# A helical minibinder against a Mesorhizobium monooxygenase

The surface that this binder covers on a Mesorhizobium monooxygenase is formed by two helical stretches and their neighbouring loops. It offers nonpolar side chains, exposed backbone and several charged groups.

Target sequence: MLTALLFRFPFPGPWGKELTEAARGLARDIATEPGLVWKIWLEDQAAGHAGGIYLFENAADAERYREKHERRLSAMRLSGVTANAFCVNSELSVLTMAGAALEYDPEKWEPVFGKDHAPIRR

Starting binder, 68 residues: SARERIEFFAGKFEEALAAGAPSEELASKINSFVLANITAADQSDDPELVALYEETYESLFEKLDAVQ

Predicted starting complex, target first:
């Protein structure tokens, strides 16, 4: 069953472009995580928090990743981490196109814009 | 090399610390360095390299704590 995993934690920075450049290698590594369908990277500079919304193919893959990422965040001396897993209501989610805003934007594709609607996963 | 990158960052961090950089800026610099290197550390089979990263992270955080 599709499983959503939500992480949130206090974070002192970096933010925006600096975060992107610093975390690019980590993002490429996470993109290879077994069972990961996609991740939305989250930041709230005003509140001093970062996080992520993940979609996994199943709960076992989500749980394995939760433990892995919690260890990673602990190694970074980040405390106050919340990480919660949820079963996805697929019938309702399909009606709202839950992932479409990040995966279905053909203008962000290279020369195949509008011809290939396959999701790009990072 | 990994040791050279660590030494370069540590030197730049010490320069910022001596210049009185705000603690938030220093914390952000440590996180940038950690994020850039964390997959290399996690995937390394070299215990000396892993230990070097861990010792460096502890040292940087100790210096940050001292300027709170």
């Amino acid at each position: 069953m599709l499983t959503a995993l939500l992480f949130r934690f206090p974070f002192p920075g970096p933010w925006g472009k600096e975060l992107t450049e610093a975390a690019r290698g980590l993002a490429r590594d996470i993109a290879t995580e077994p069972g990961l369908v996609w991740k939305i990277w989250l930041e709230d500079q005003a509140a001093g928090h970062a996080g992520g919304i993940y979609l996994f193919e199943n709960a076992a893959d989500a749980e394995r990743y939760r433990e892995k990422h919690e260890r990673r965040l602990s190694a970074m001396r980040l405390s106050g981490v919340t990480a919660n897993a949820f079963c996805v209501n697929s019938e309702l989610s399909v009606l709202t196109m839950a992932g479409a805003a990040l995966e279905y934007d053909p203008e962000k594709w290279e020369p195949v814009f509008g011809k290939d609607h396959a999701p790009i996963r990072r | 090399s990994a040791r050279e990158r660590i030494e370069f960052f540590a030197g730049k961090f010490e320069e910022a610390l001596a210049a009185g950089a705000p603690s938030e800026e220093l914390a952000s610099k440590i996180n940038s360095f950690v994020l850039a290197n964390i997959t290399a550390a996690d995937q390394s089979d070299d215990p000396e390299l892993v230990a070097l990263y861990e010792e460096t992270y502890e040292s940087l955080f100790e210096k940050l704590d001292a300027v709170q």

Nothing here is measured in a laboratory: the structures are predictions, and every effect is judged from the computed interface.

Target residues are always identified as such, and all others belong to the binder. Its second helix makes most of the starting contacts. Ala27, Ser28 and Asn31 meet the target loop from Phe11 to Gly13, while Val34 and Leu35 lie against target Met76. Farther along, Ile38 meets target Arg72, and Thr39 and Gln43 reach target Asp29. From the third helix, Phe61 covers target Met76 and Arg77.

Each mutant is made from, and compared with, the best design so far, called the template.

## The binding face of the second helix

The first mutant combines Ser32 to Trp, Val34 to Leu, Thr39 to Arg and Gln43 to Trp, and is predicted to be strongly deleterious. In the template, Ser32 grazes target Pro14 and Ala22, Val34 rests on target Met76, and Thr39 and Gln43 engage target Asp29. All four replacements are larger, so crowding is plausible, but the mutant has no reliable modelled position and no single change can be blamed.

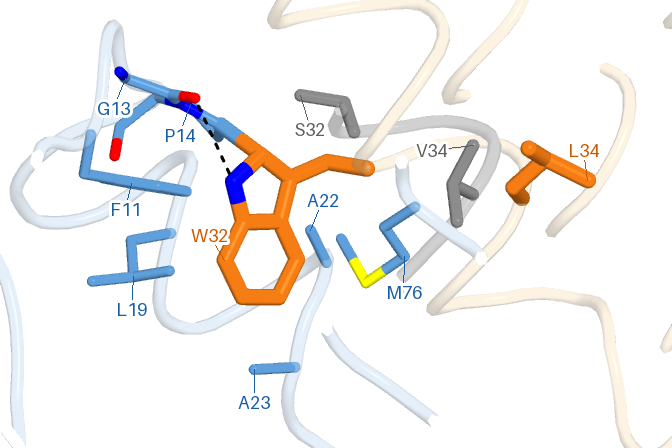
Ser32 to Trp and Val34 to Leu, with old side chains in gray, new ones in orange and target residues, including Pro14, Ala22 and Met76, in blue. In every panel, a dashed line is a polar contact in that particular model; the discussion ignores those that don't recur across predictions.

Asn31 to His is predicted to be neutral. Asparagine lies against target Phe11 and hydrogen-bonds to the backbone of target Gly13. Histidine touches target Phe11, Pro12, Met76 and Leu78, and bonds to the backbone of target Met76 instead. One set of interactions apparently compensates for the other, and the template keeps asparagine.

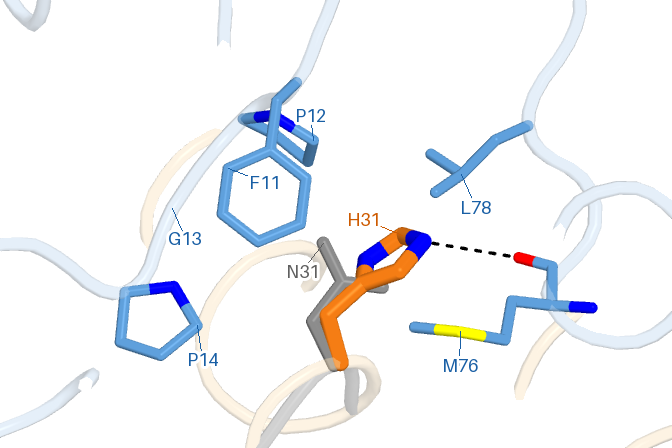
Asn31 to His among target Phe11, Pro12, Gly13, Met76 and Leu78.

Together, Ser28 to Phe, Leu35 to Pro, Ala36 to Met and Gln43 to Tyr are predicted to be severely deleterious. The original residues span the site from target Gly13 through Ala22 to Asp29, and the mutant yields no trustworthy complex. Proline is a natural suspect, since it lacks the amide hydrogen needed within a helix, but its effect is not isolated.

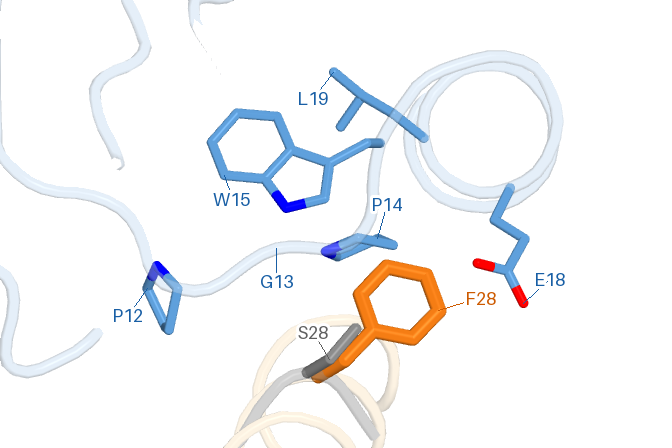
Ser28 to Phe, overlaid on the template's pose, near target Gly13, Pro14 and Trp15.

For Ile38 to Leu, the predicted effect is strongly deleterious. Isoleucine leans on target Arg72, whereas leucine holds no lasting contact. Asn31 also loses target Phe11 and Val34 loses target Met76, while Glu54 and Tyr57 pick up target Ala75 and Arg77, respectively. Because the two side chains are isomers, the result suggests that the position of a branch can alter how the whole binder sits.

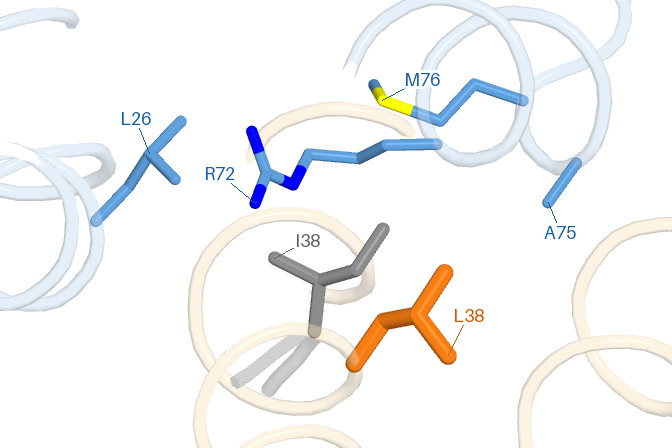
Ile38 to Leu beside target Leu26, Arg72, Ala75 and Met76.

A mutant carrying Ser28 to Tyr, Asn31 to Ile, Val34 to Ile and Leu35 to Tyr is predicted to be highly deleterious. It cannot be placed on the target with confidence. Isoleucine cannot reproduce the side-chain hydrogen bond from Asn31 to target Gly13, and extra bulk at 34 and 35 may fit poorly around target Met76.

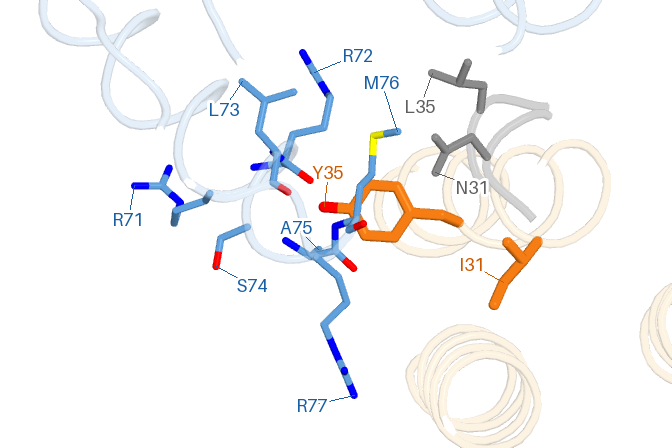
Leu35 to Tyr and Asn31 to Ile, overlaid on the template's pose, with target residues Arg71 through Arg77.

## Along the target's proline-rich loop and adjoining helix

Changing Glu24 to Ala is predicted to be neutral. Both side chains only brush target Pro12, so the carboxylate seems to contribute little. A salt bridge appears elsewhere, between Asp65 and target Arg77, without improving the design.

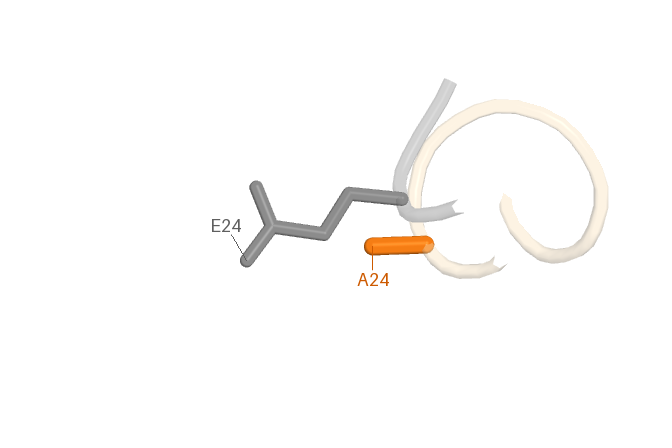
Glu24 to Ala, with no target residue near enough to be drawn.

The combination of Glu24 to Lys, Ser28 to Glu, Ala36 to Gly and Glu58 to Gln is also predicted to be neutral. Lys24 skims target Pro12. Glu28 extends serine's contact with target Gly13 to target Pro14, but approaches the like charge of target Glu18. Gly36 keeps the hydrogen bond to target Ala22, which uses only backbone atoms. Position 58 gives up a faint contact with target Arg77, while Asp65 gains a salt bridge to it. Small gains and losses may cancel, and the template stands.

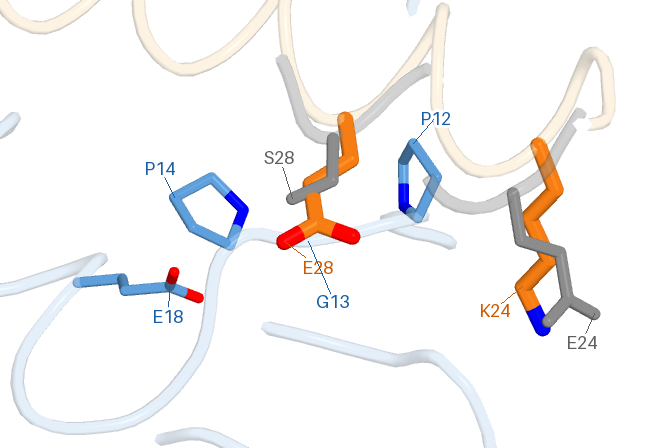
Ser28 to Glu and Glu24 to Lys near target Pro12, Gly13, Pro14 and Glu18.

Leu35 to Asn is predicted to be strongly deleterious. Leucine touches target Ala22, Ala23 and Met76, bridging both helical stretches, and with asparagine no dependable binding arrangement remains. The likely reason is that a polar amide pays to shed its water and gets little back from these nonpolar side chains.

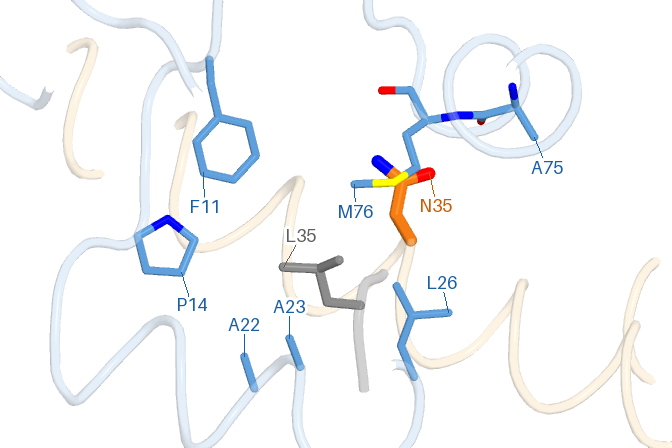
Leu35 to Asn, overlaid on the template's pose, among target Ala22, Ala23 and Met76.

## The rim of the interface and the flanking helices

Asp42 to Glu is predicted to be strongly beneficial. Aspartate makes no persistent target contact, whereas glutamate forms a salt bridge with target Arg72. One extra methylene appears to supply the necessary reach, and the attraction presumably outweighs repulsion from nearby target Asp29. This mutant becomes the template.

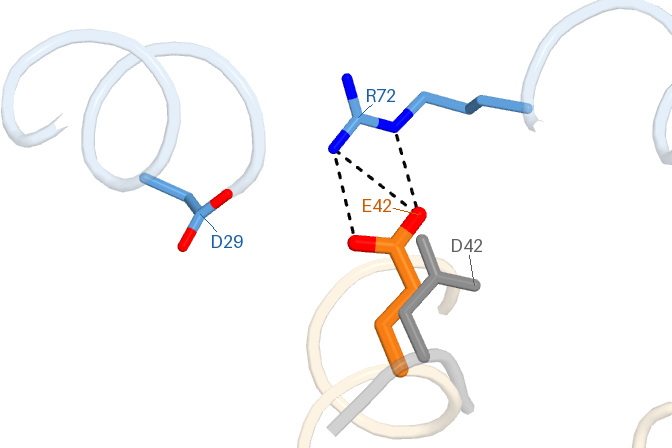
Asp42 to Glu with target Asp29 and Arg72.

In the first helix, Phe9 to Tyr is predicted to be beneficial. Phenylalanine has no stable contact, but tyrosine rests on target Ala22. Elsewhere, Glu24 settles onto target Pro12, Leu35 gains target Pro14 and Lys29 forms a salt bridge with target Glu18, while Ile38 loses a contact with target Leu26. The benefit may therefore reflect a small adjustment of the whole interface. Tyr9 joins Glu42 in the template.

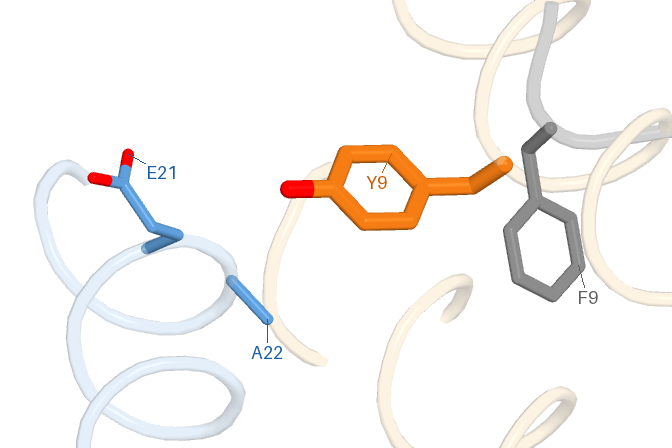
Phe9 to Tyr beside target Glu21 and Ala22, with the previous binder overlaid on the new pose.

Combining Tyr9 to Asp, Ser28 to Val, Asn31 to Met and Val34 to Lys is predicted to be severely deleterious. No credible complex emerges, so only the old contacts can guide interpretation. The changes remove the ring on target Ala22 and the amide bonded to target Gly13, and put a charge where valine meets target Met76. Any of these could contribute.

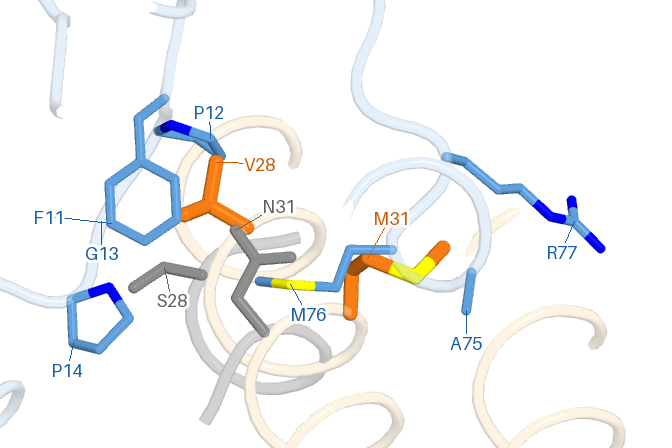
Asn31 to Met and Ser28 to Val, overlaid on the template's pose, near target Phe11, Gly13 and Met76.

Glu24 to Gln has a neutral predicted effect and is not retained. Both residues lie against target Pro12, suggesting that this contact does not depend on charge.

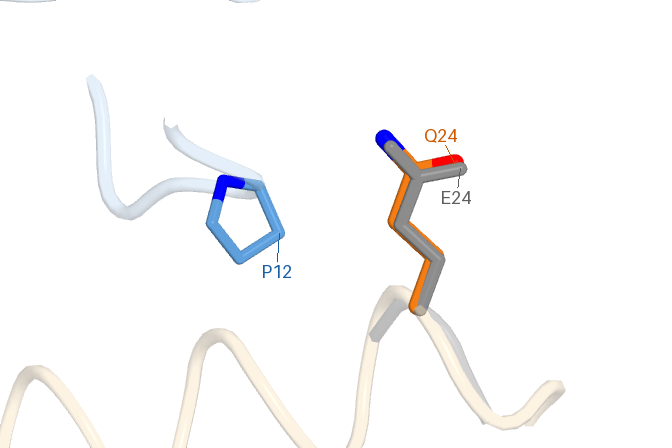
Glu24 to Gln beside target Pro12.

When Glu24 to Gln accompanies Lys29 to Tyr, Tyr57 to Leu and Leu64 to Tyr, the set is predicted to be beneficial. Gln24 stays on target Pro12, but Tyr29 forfeits the salt bridge to target Glu18. Leu57 only grazes target Ala75, where tyrosine offers both packing and a hydrogen bond to the backbone. Position 64 has no lasting contact in either form, and Ala36 loses its packing against target Ala22. These contacts do not explain the gain. All four changes pass into the template.

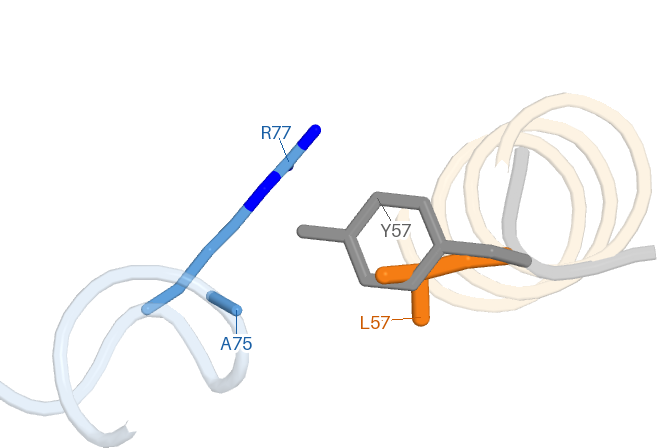
Tyr57 to Leu near target Ala75 and Arg77.

## Around target Arg72, Met76 and Arg77

Val34 to Arg, Ala36 to Leu, Ile38 to Glu and Gln43 to Arg are jointly predicted to be strongly deleterious. Charged residues replace the nonpolar ones lying on target Met76 and Arg72, and the mutant's position on the target becomes uncertain. Glu38 and Arg43 might seem to complement target Arg72 and Asp29, but any such attraction appears insufficient in this combination.

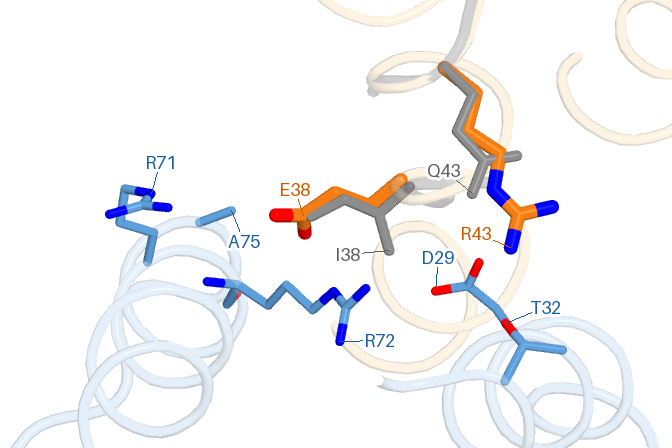
Gln43 to Arg and Ile38 to Glu, overlaid on the template's pose, near target Asp29 and Arg72.

The prediction for Phe61 to Trp is neutral. Both rings cover target Met76 and Arg77. Tryptophan adds a hydrogen bond to the backbone of target Ala75, which Val34 now touches too. Extra contacts need not improve a design, and phenylalanine stays.

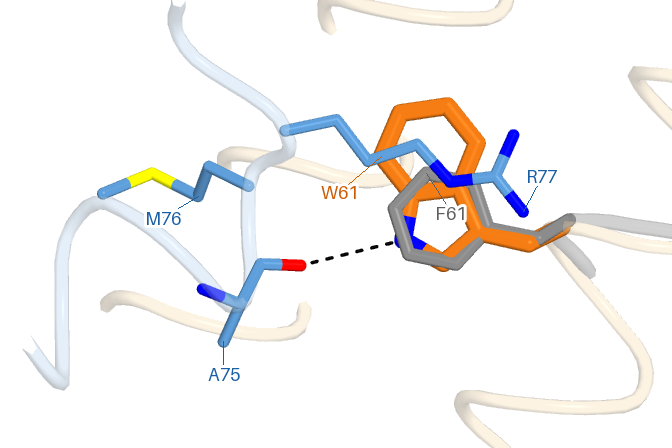
Phe61 to Trp against target Ala75, Met76 and Arg77.

With Tyr9 to Gln, Ser28 to Thr, Glu42 to Ala and Asp65 to Pro, the predicted effect is highly deleterious. Position 9 loses target Ala22, and the template's salt bridges from Glu42 to target Arg72 and from Asp65 to target Arg77 both disappear. Leu35 and Thr39 also release target Pro14 and Leu26, respectively. Thr28 gains target Pro14 and a hydrogen bond to the backbone of target Pro12, and Glu58 pairs with target Arg77, but these do not compensate. The earlier single changes make positions 9 and 42 likely contributors, and proline may also distort the third helix.

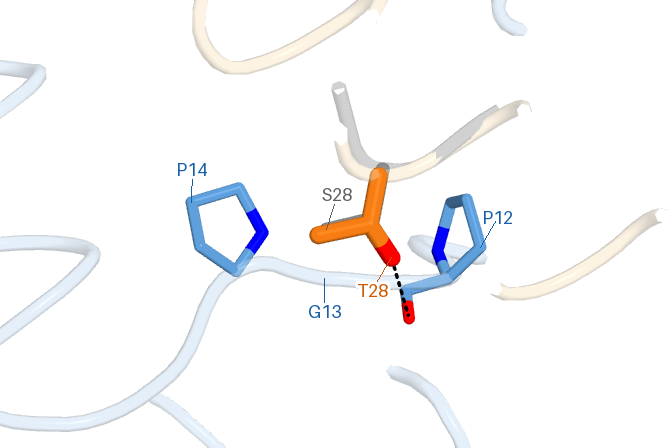
Ser28 to Thr beside target Pro12, Gly13 and Pro14.

The set of Asn31 to Pro, Ala36 to Val, Asn37 to Leu and Asp65 to Glu is predicted to be strongly deleterious. In the template, Asn31 touches target Phe11 and Met76 and bonds to target Gly13, while Ala36 bonds to target Ala22. The mutant gives no reliable complex. Proline and the beta-branched valine could both unsettle this stretch of helix, although the four effects cannot be separated.

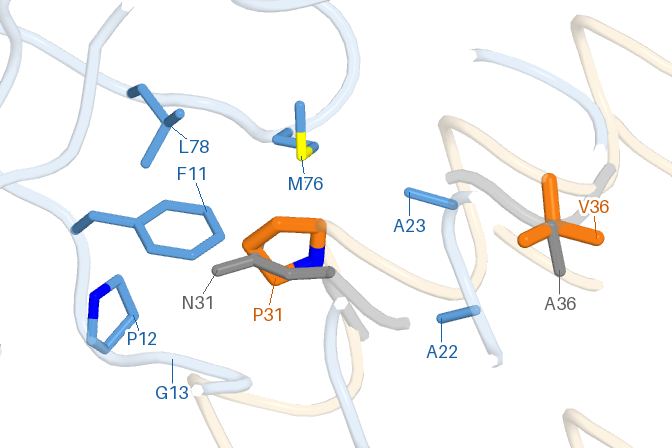
Asn31 to Pro and Ala36 to Val, overlaid on the template's pose, near target Phe11, Gly13, Ala22 and Met76.

Phe61 to Tyr is predicted to be neutral. The ring still covers target Met76 and Arg77, now with a hydrogen bond to the backbone of the former, and Ala36 regains its packing on target Ala22. As with tryptophan, the shared aromatic surface seems sufficient, and the template is unchanged.

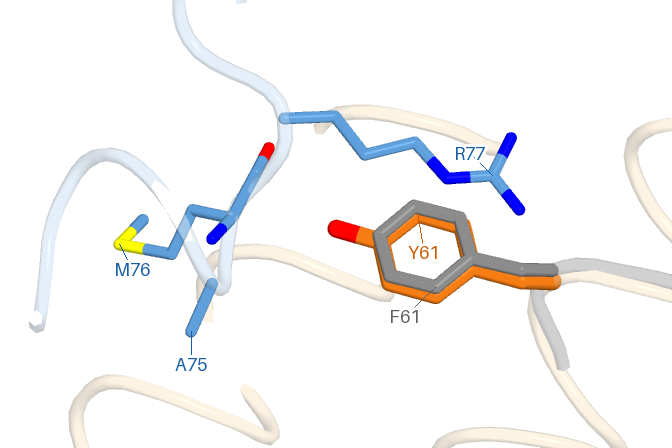
Phe61 to Tyr against target Ala75, Met76 and Arg77.

Asn31 to Phe is predicted to be deleterious. Phenylalanine touches target Phe11, Pro12, Met76 and Leu78 but cannot make asparagine's hydrogen bond to target Gly13. Elsewhere, Ala36 gains packing on target Ala22, and Glu42 no longer lies close to target Asp29. Histidine, neutral on the starting template, touches the same residues while bonding to target backbone, which suggests that a hydrogen bond matters more here than added nonpolar surface. Asn31 stays.

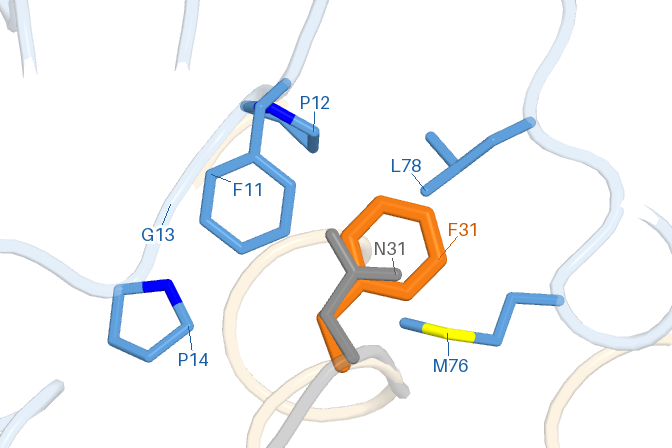
Asn31 to Phe among target Phe11, Pro12, Gly13, Met76 and Leu78.

## The interface as a whole

The best design of the series carries Phe9 to Tyr, Glu24 to Gln, Lys29 to Tyr, Asp42 to Glu, Tyr57 to Leu and Leu64 to Tyr. Together these changes are predicted to be strongly beneficial relative to the start, and the interface is modelled with confidence.

Final sequence: SARERIEFYAGKFEEALAAGAPSQELASYINSFVLANITAAEQSDDPELVALYEETLESLFEKYDAVQ

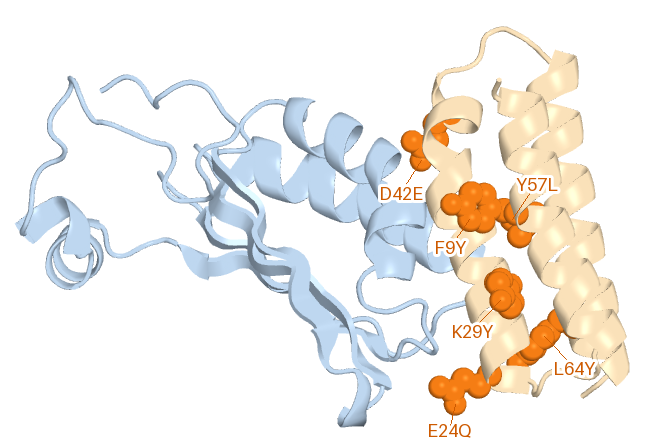
The whole final complex, with the target in pale blue, the binder in pale orange and side chains that differ from the start as orange spheres.

The predictions favor an unbroken second helix with a closely fitted nonpolar centre. Leucine at 35 spans target Pro14, Ala22, Ala23 and Met76, and isoleucine at 38 rests on target Arg72. Valine at 34 adds to the cover of target Met76, though it is never varied alone. Around this centre, they favor a hydrogen-bonding residue at 31, asparagine or histidine, a glutamate at 42 that reaches target Arg72, and tyrosine at 9 against target Ala22. Phenylalanine, tyrosine and tryptophan serve about equally at 61, and position 24 tolerates varied size and charge.

The predictions disfavor asparagine at 35, leucine at 38 and phenylalanine at 31. On the weaker evidence of combined changes, they also argue against proline within the helices and against added bulk or charge in the nonpolar centre.